# Reviewing a nanobody against ribosomal protein eL30

The surface this nanobody covers on eL30, a large ribosomal subunit protein from a Candidatus Bathyarchaeota archaeon, spans a central helix, the loop and strand after it, and the C-terminal helix. Nonpolar side chains lie among charged ones and exposed backbone groups.

Target sequence: MSTVEISRSILNAVRTGRVYIGSKSTLKSVMFRRVRLVILAENTPKDLADSISYYCKLAGIPIYIYKGSSIELGRVCGKPFPVSALGIRDPGDSNILELVSMELG

Starting nanobody, the binder: QVQLQESGGGLVQPGGSLTLSCAASGYGFIPVRTGWFRQAPGKENEGVAAINAITGKTTYADSVKGRFTISRDNAKDTVYLRMNSLKPEDTAIYYCASRVQGLYGNKVYDYWGQGTQVTVSS

Co-folded model of the target and the binder:
Amino acid sequence: MSTVEISRSILNAVRTGRVYIGSKSTLKSVMFRRVRLVILAENTPKDLADSISYYCKLAGIPIYIYKGSSIELGRVCGKPFPVSALGIRDPGDSNILELVSMELG
Amino acid sequence: QVQLQESGGGLVQPGGSLTLSCAASGYGFIPVRTGWFRQAPGKENEGVAAINAITGKTTYADSVKGRFTISRDNAKDTVYLRMNSLKPEDTAIYYCASRVQGLYGNKVYDYWGQGTQVTVSS
């Protein structure tokens, strides 16, 4: 399973599903238990990553660390700005949940 | 530090039913996959049923399909194995195992319970 495959699946989820993009939107979505999966960039600031992780643990929401920077994850999401975090509510036509499950084992 | 506690084992007649419970506790618990395994006398450990916490998909050994049902209750951090139409060959020690996500990163860890005995005999 390659970063290219996961990246294409993330874009598909953004286009066909329900995805919260950005750190504030993602944190809020986790607090309200609206999402099934959180994806963080490798360089997500520690304070932010710790906050999101805390609420994910409380809600039982898995976290996947995308192998790339926020600039790369932003490009993956089809956005002209860096993305440190995103939350997937509905994967749409994507197989992102399956791919993350296989990557985590 | 995840702890798994099985319960619900016992002695039952052929054709009977039992429900096993696997209660998980511990700080930072995010399950990825939880399953039931069994070991009968003189046989190797065998996977029985599993549930993927990320996708929700379930899998079953051919020997138990149609008779056993695995389910999960996230609110209680408990996974159940409902066993119907029990046969003498289902006699085994049943173990719960869970693959959980660590505190940070993409690392996962496997935890096992201590087992619960299920005996099916007249």

Both chains are numbered sequentially, without an antibody numbering scheme. At the start, CDR1 lies against target C56 to P62 and reaches the C-terminus, CDR2 meets R36 and the C-terminal helix, and CDR3 runs along I63 to I65 and the central helix. All structures and binding effects here are computed, and only experiments could confirm them. Each variant is made from, and compared with, the best design so far, the incumbent.

## Q101->Y

Binder Q101, in CDR3, rests against target I63 and hydrogen-bonds to its backbone. With tyrosine there, the variant is a far poorer predicted binder and is dropped. No reliable pose emerges, but a rigid ring probably cannot reproduce the slim amide's approach to the strand.

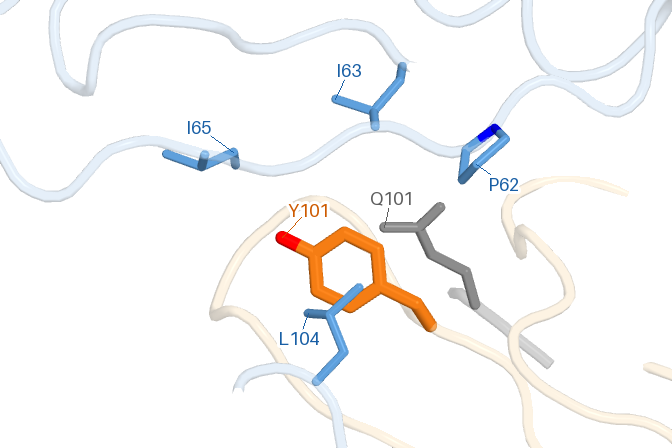
Q101->Y near target P62, I63, I65 and L104, with the old side chain gray, the new one orange and target residues blue. Throughout, dashed lines are the polar contacts of just the one model drawn; the description keeps to bonds found in a majority of the models.

## P31->L

Binder P31, in CDR1, has no lasting contact with the target. Leucine is predicted to stabilize the complex, and this variant becomes the incumbent.

L31 makes no steady contact either. However, binder F29 now meets target K57, binder I30 reaches target G60, and binder T55 gains a backbone hydrogen bond to target R36, while binder V32 leaves target L104. Removing proline's backbone constraint may let the loop settle differently.

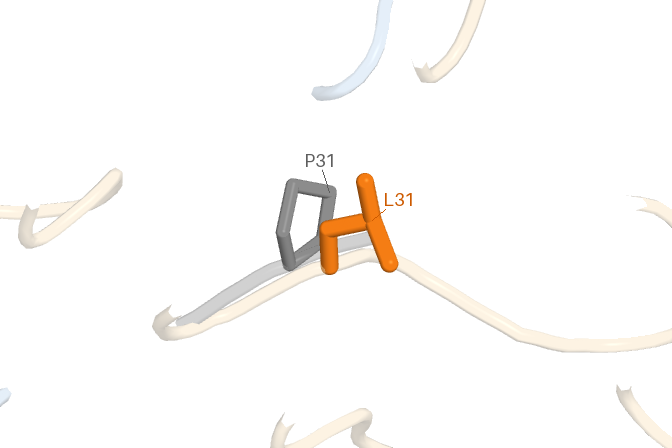
P31->L, with no target residue near enough to draw.

## I54->T/Q101->L/L103->H/G105->L

In CDR2, binder I54 sits against target P62, L97, S101 and L104. In CDR3, Q101 bonds to target I63, L103 touches target S53 and K57, and G105 grazes target I65. Together these swaps are predicted to destabilize the complex severely, and none is kept. There is no trustworthy pose. Losing both nonpolar bulk at 54 and the amide at 101 could matter, but the effects cannot be separated.

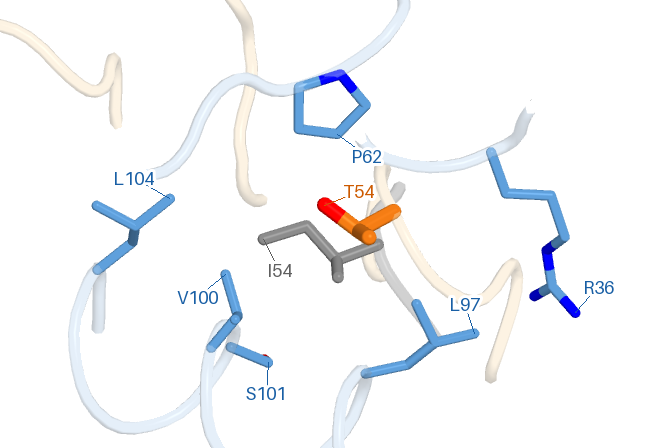
I54->T, with the variant overlaid on the earlier pose, near target R36, P62, L97, V100, S101 and L104.

## I30->S

Binder I30, in CDR1, nestles among target C56, K57 and G60 to I63. The serine variant is a poorer predicted binder, so isoleucine stays. S30 only brushes target I61 and P62, and the backbone hydrogen bonds from binder T55 and L103 disappear. A small polar side chain seems to cover this largely nonpolar patch badly.

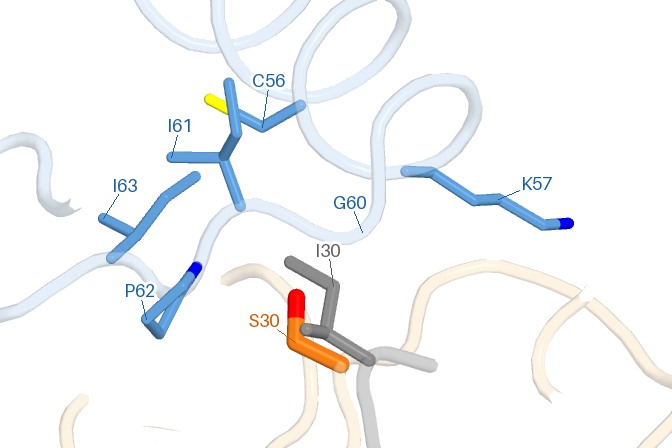
I30->S beside target C56, K57 and G60 to I63.

## L103->R

Binder L103 leans on target S53 and K57, and its backbone hydrogen-bonds to S53. Arginine is predicted to destabilize the complex and is not carried forward. The backbone bond survives, but the packing goes, as do hydrogen bonds from binder T55 to target R36 and from framework R72 to target G60. A positive charge may be unwelcome beside the target's lysine.

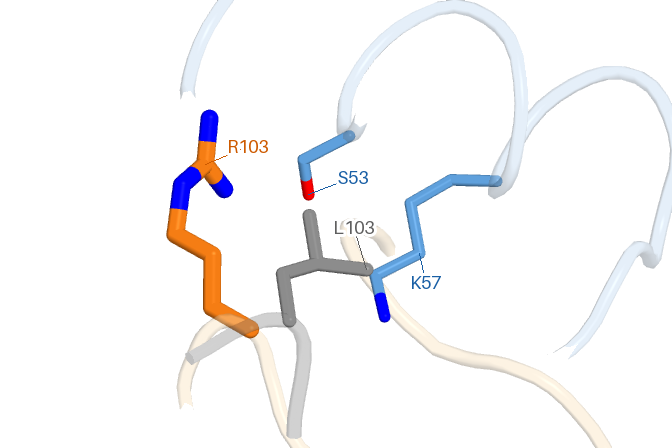
L103->R next to target S53 and K57.

## G105->S

Binder G105 makes only glancing contact with target I65. Serine gives a better predicted binder, which takes over as incumbent. S105 touches I65 just as lightly, and binder R72 loses its bond to target G60, so the contacts do not explain the gain. Serine might restrain CDR3, since it allows fewer backbone conformations than glycine.

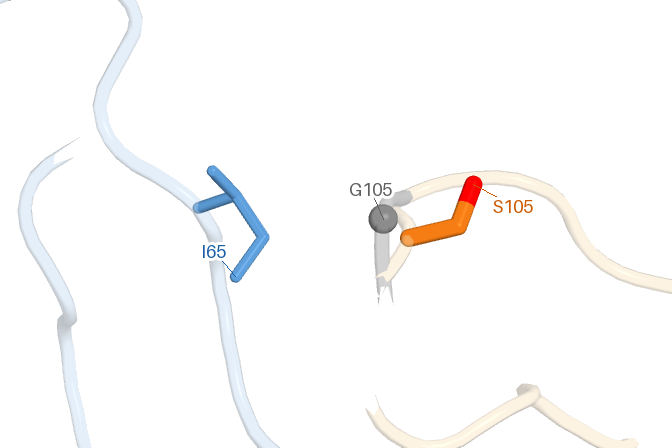
G105->S beside target I65.

## R99->K

Binder R99, in CDR3, lies against the target's terminal G105 and hydrogen-bonds to its backbone. Lysine keeps the charge, yet this variant is a much poorer predicted binder and is set aside.

K99 finds no steady partner and the pose shifts. Binder I54 gains a backbone bond to target R36 but leaves target V100, binder L103 stops packing against target S53, and the salt bridge from binder D77 to target K57 breaks. In this setting, the shorter lysine may be unable to hold the target's tail.

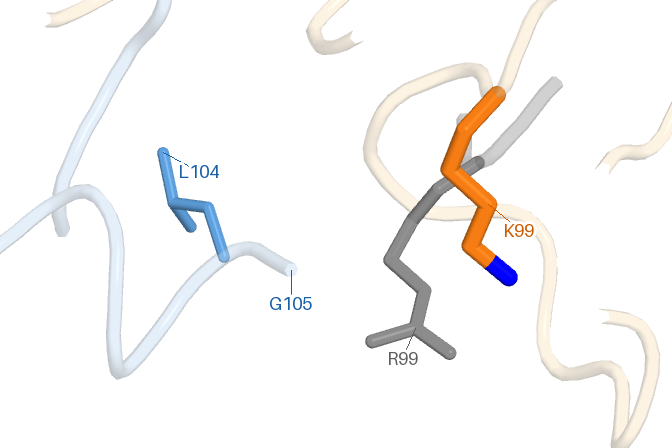
R99->K near target L104 and G105.

## R33->T/L103->Q/Y104->K/N106->V

Binder R33, in CDR1, bonds to the backbone of target G105. In CDR3, L103 touches target S53 and K57, while Y104 covers target A49, D50 and S53 and bonds to D50. Binder N106 contacts target Y64, I65 and L104 and bonds to the I65 backbone. The combination is predicted to destabilize the complex greatly, leaving the incumbent in place. With no dependable pose and several hydrogen-bonding side chains replaced at once, no single swap can be blamed.

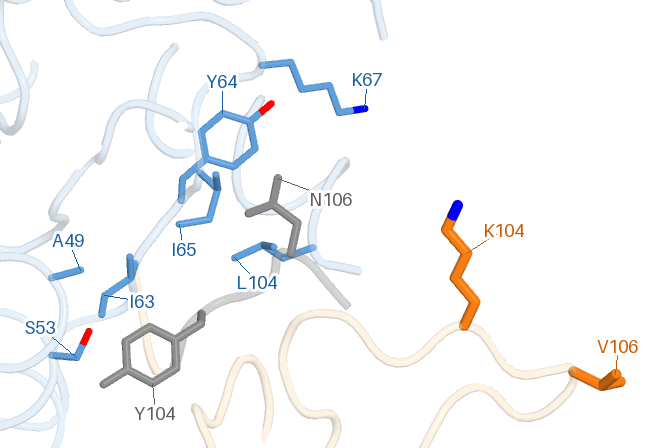
N106->V and Y104->K, with the variant overlaid on the earlier pose, near target A49, S53, I63 to I65, K67 and L104.

## K107->S

Binder K107, in CDR3, has no persistent target contact. Serine makes a poorer predicted binder and is discarded. S107 also stays clear of the target, but binder L103 loses its packing against target K57. The effect is presumably indirect, perhaps through loop shape or charge.

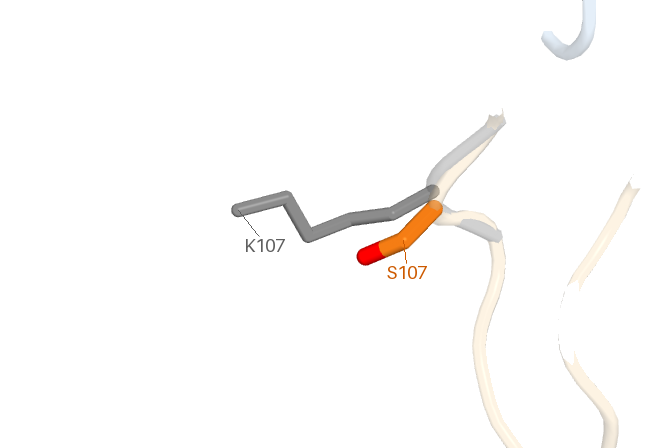
K107->S, with no target residue within drawing range.

## T55->I/Q101->N/Y104->N/S105->R

The backbone of binder T55, in CDR2, bonds to target R36. Binder Q101 holds target I63, Y104 covers target A49, D50 and S53, and S105 skims target I65. This variant is a far poorer predicted binder, and its swaps are abandoned.

I55 rests on target L97 and S101, R105 grazes target E103, and binder R99 gains a bond to the target L104 backbone. N101 keeps the I63 bond without the packing, and N104 loses steady contact. Binder L103 also stops packing on the central helix, and N106 leaves target Y64. A general loosening of CDR3 probably outweighs the gains.

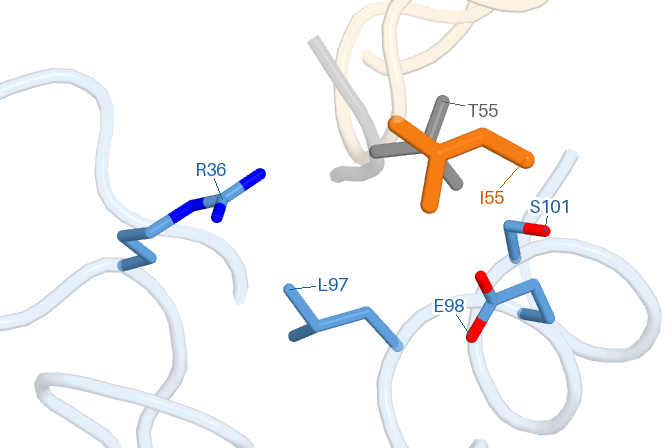
T55->I among target R36, L97, E98 and S101.

## N106->V

Binder N106 fits against target Y64, I65 and L104 and hydrogen-bonds to the I65 backbone. Valine alone is predicted to destabilize the complex sharply, so asparagine remains. No credible pose is found. Valine is similar in size, but its branched side chain cannot hydrogen-bond, which suggests that the strand needs a polar partner here.

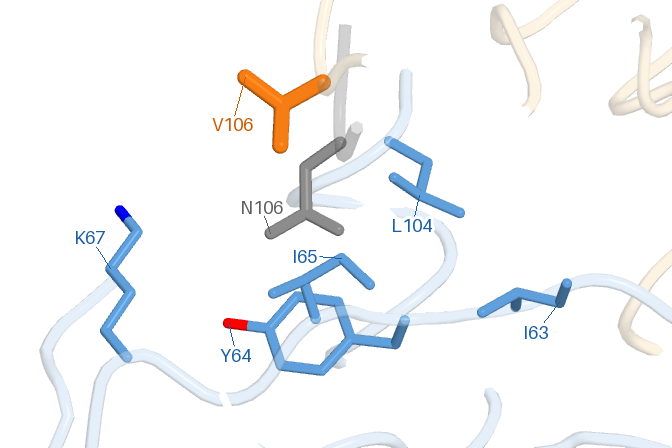
N106->V, with the variant overlaid on the earlier pose, near target I63, Y64, I65, K67 and L104.

## I30->V/T58->A/R99->K/Y109->E

Binder I30 contacts target C56, K57 and G60 to I63, and binder R99 bonds to target G105. Neither T58 in CDR2 nor Y109 in CDR3 steadily touches the target. The result is a better predicted binder, and all of these swaps pass into the new incumbent.

V30 covers target G60 to P62, K99 rests on target G105 without the hydrogen bond, and A58 and E109 make no steady contact. Binder F29 now reaches target S53 and C56, and the binder G28 backbone bonds to target K57, while L103 gives up its packing on that helix.

Valine may leave room for F29 while keeping the nonpolar character that serine lacked, though no swap can be credited individually. R99->K was strongly unfavorable alone, so its cost evidently depends on, or is offset by, the accompanying swaps.

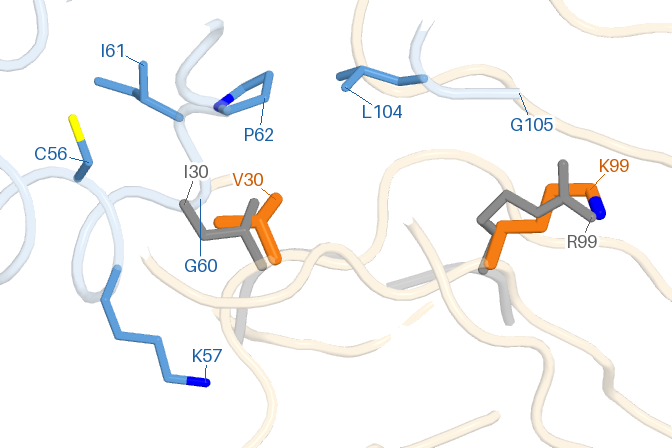
I30->V and R99->K with target C56, K57, G60 to P62, L104 and G105.

## N106->Q

Binder N106 still bonds to the target I65 backbone and touches target Y64, I65 and L104. Lengthening it to glutamine yields a much poorer predicted binder, and the incumbent stands.

Q106 bonds to target S53 instead and lies against I63 and I65. Binder V30 and L103 pick up target K57, but the recently gained G28 and F29 contacts vanish. Taken with valine, this suggests that the site needs both an amide and asparagine's reach.

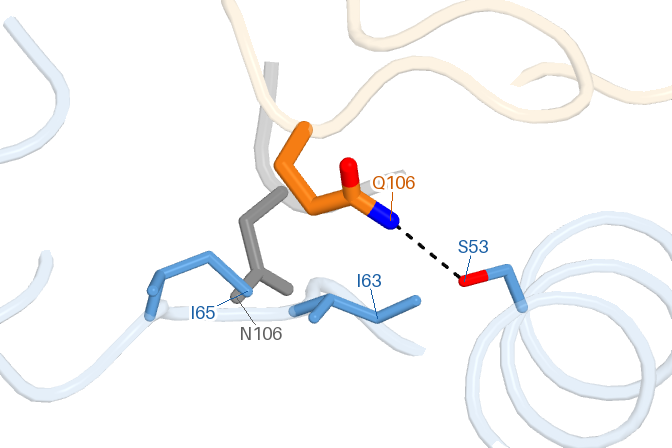
N106->Q, with the old binder overlaid on the new pose, near target S53, I63 and I65.

## I54->T

Binder I54 bridges target P62 and the C-terminal helix at L97, S101 and L104. Threonine by itself is predicted to destabilize the complex greatly and is not kept. T54 retains L97 and S101 but loses P62 and L104, and binder G28 and F29 lose contacts with the central helix. The smaller, more polar side chain probably underfills a hydrophobic hollow.

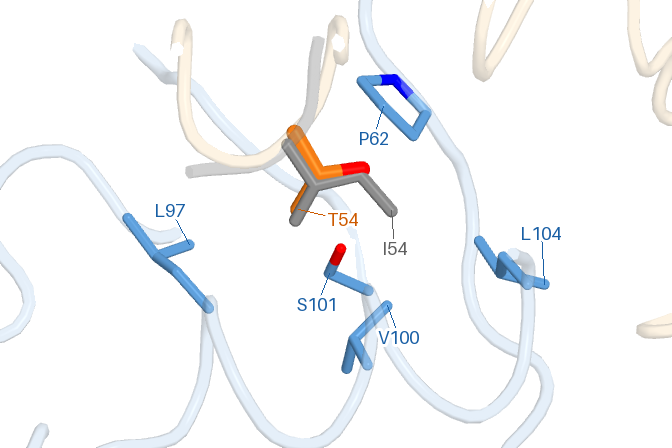
I54->T among target P62, L97, V100, S101 and L104.

## Y104->N

Binder Y104 lies over target A49 and D50, hydrogen-bonding to D50, including its backbone. With asparagine, the design is a poorer predicted binder, so tyrosine stays. N104 touches target A49 and bonds to D50 and S53, and binder L103 regains S53, but binder G28 and F29 lose helix contacts. Hydrogen bonds apparently do not replace the ring's broad surface.

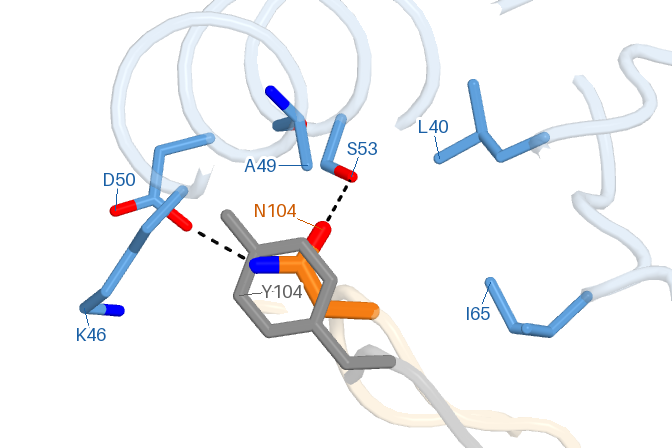
Y104->N near target K46, A49, D50, S53 and I65.

## I54->W

Tryptophan replaces binder I54 in its seat between target P62, L97, S101 and L104. This variant is a far poorer predicted binder and is dropped. No convincing pose emerges, but the indole is probably too large. Together with threonine, it points to a site that selects for size as well as hydrophobicity.

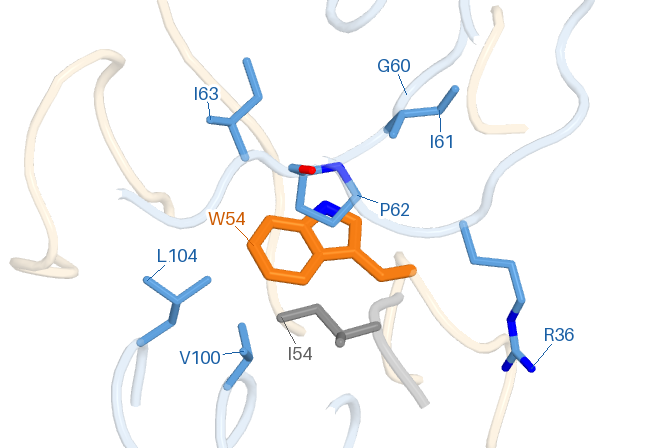
I54->W, with the variant overlaid on the earlier pose, near target R36, G60 to I63, V100 and L104.

## What the predictions favor on eL30

The best design carries I30->V/P31->L/T58->A/R99->K/G105->S/Y109->E. It is a far better predicted binder than the starting nanobody, and its interface is modelled with confidence.

Final sequence: QVQLQESGGGLVQPGGSLTLSCAASGYGFVLVRTGWFRQAPGKENEGVAAINAITGKATYADSVKGRFTISRDNAKDTVYLRMNSLKPEDTAIYYCASKVQGLYSNKVEDYWGQGTQVTVSS

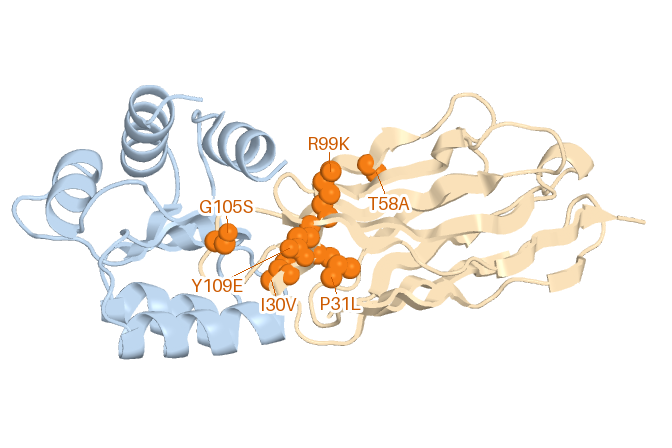
The whole final complex, with the target pale blue, the binder pale orange and side chains that differ from the start as orange spheres.

Along the target's strand, the predictions favor amides of the proper length: binder Q101 for the I63 backbone and N106 for the I65 backbone. They favor a medium aliphatic residue, binder I54, between target P62 and the C-terminal helix, and a nonpolar residue at binder 30 over target G60 to P62.

The central helix takes aromatic rings, with binder Y104 on A49 and D50 and binder F29 on S53, C56 and K57. Salt bridges from binder K57 to target E98 and from binder D77 to target K57 complete the modelled interface, though neither binder residue is varied. Leucine at binder 31 and serine at 105 are favored despite little direct contact.

The swaps to avoid in the binder are tyrosine at 101, valine or glutamine at 106, threonine or tryptophan at 54, serine at 30 or 107, arginine at 103 and asparagine at 104. Lysine at 99 is supported only alongside the swaps that came with it.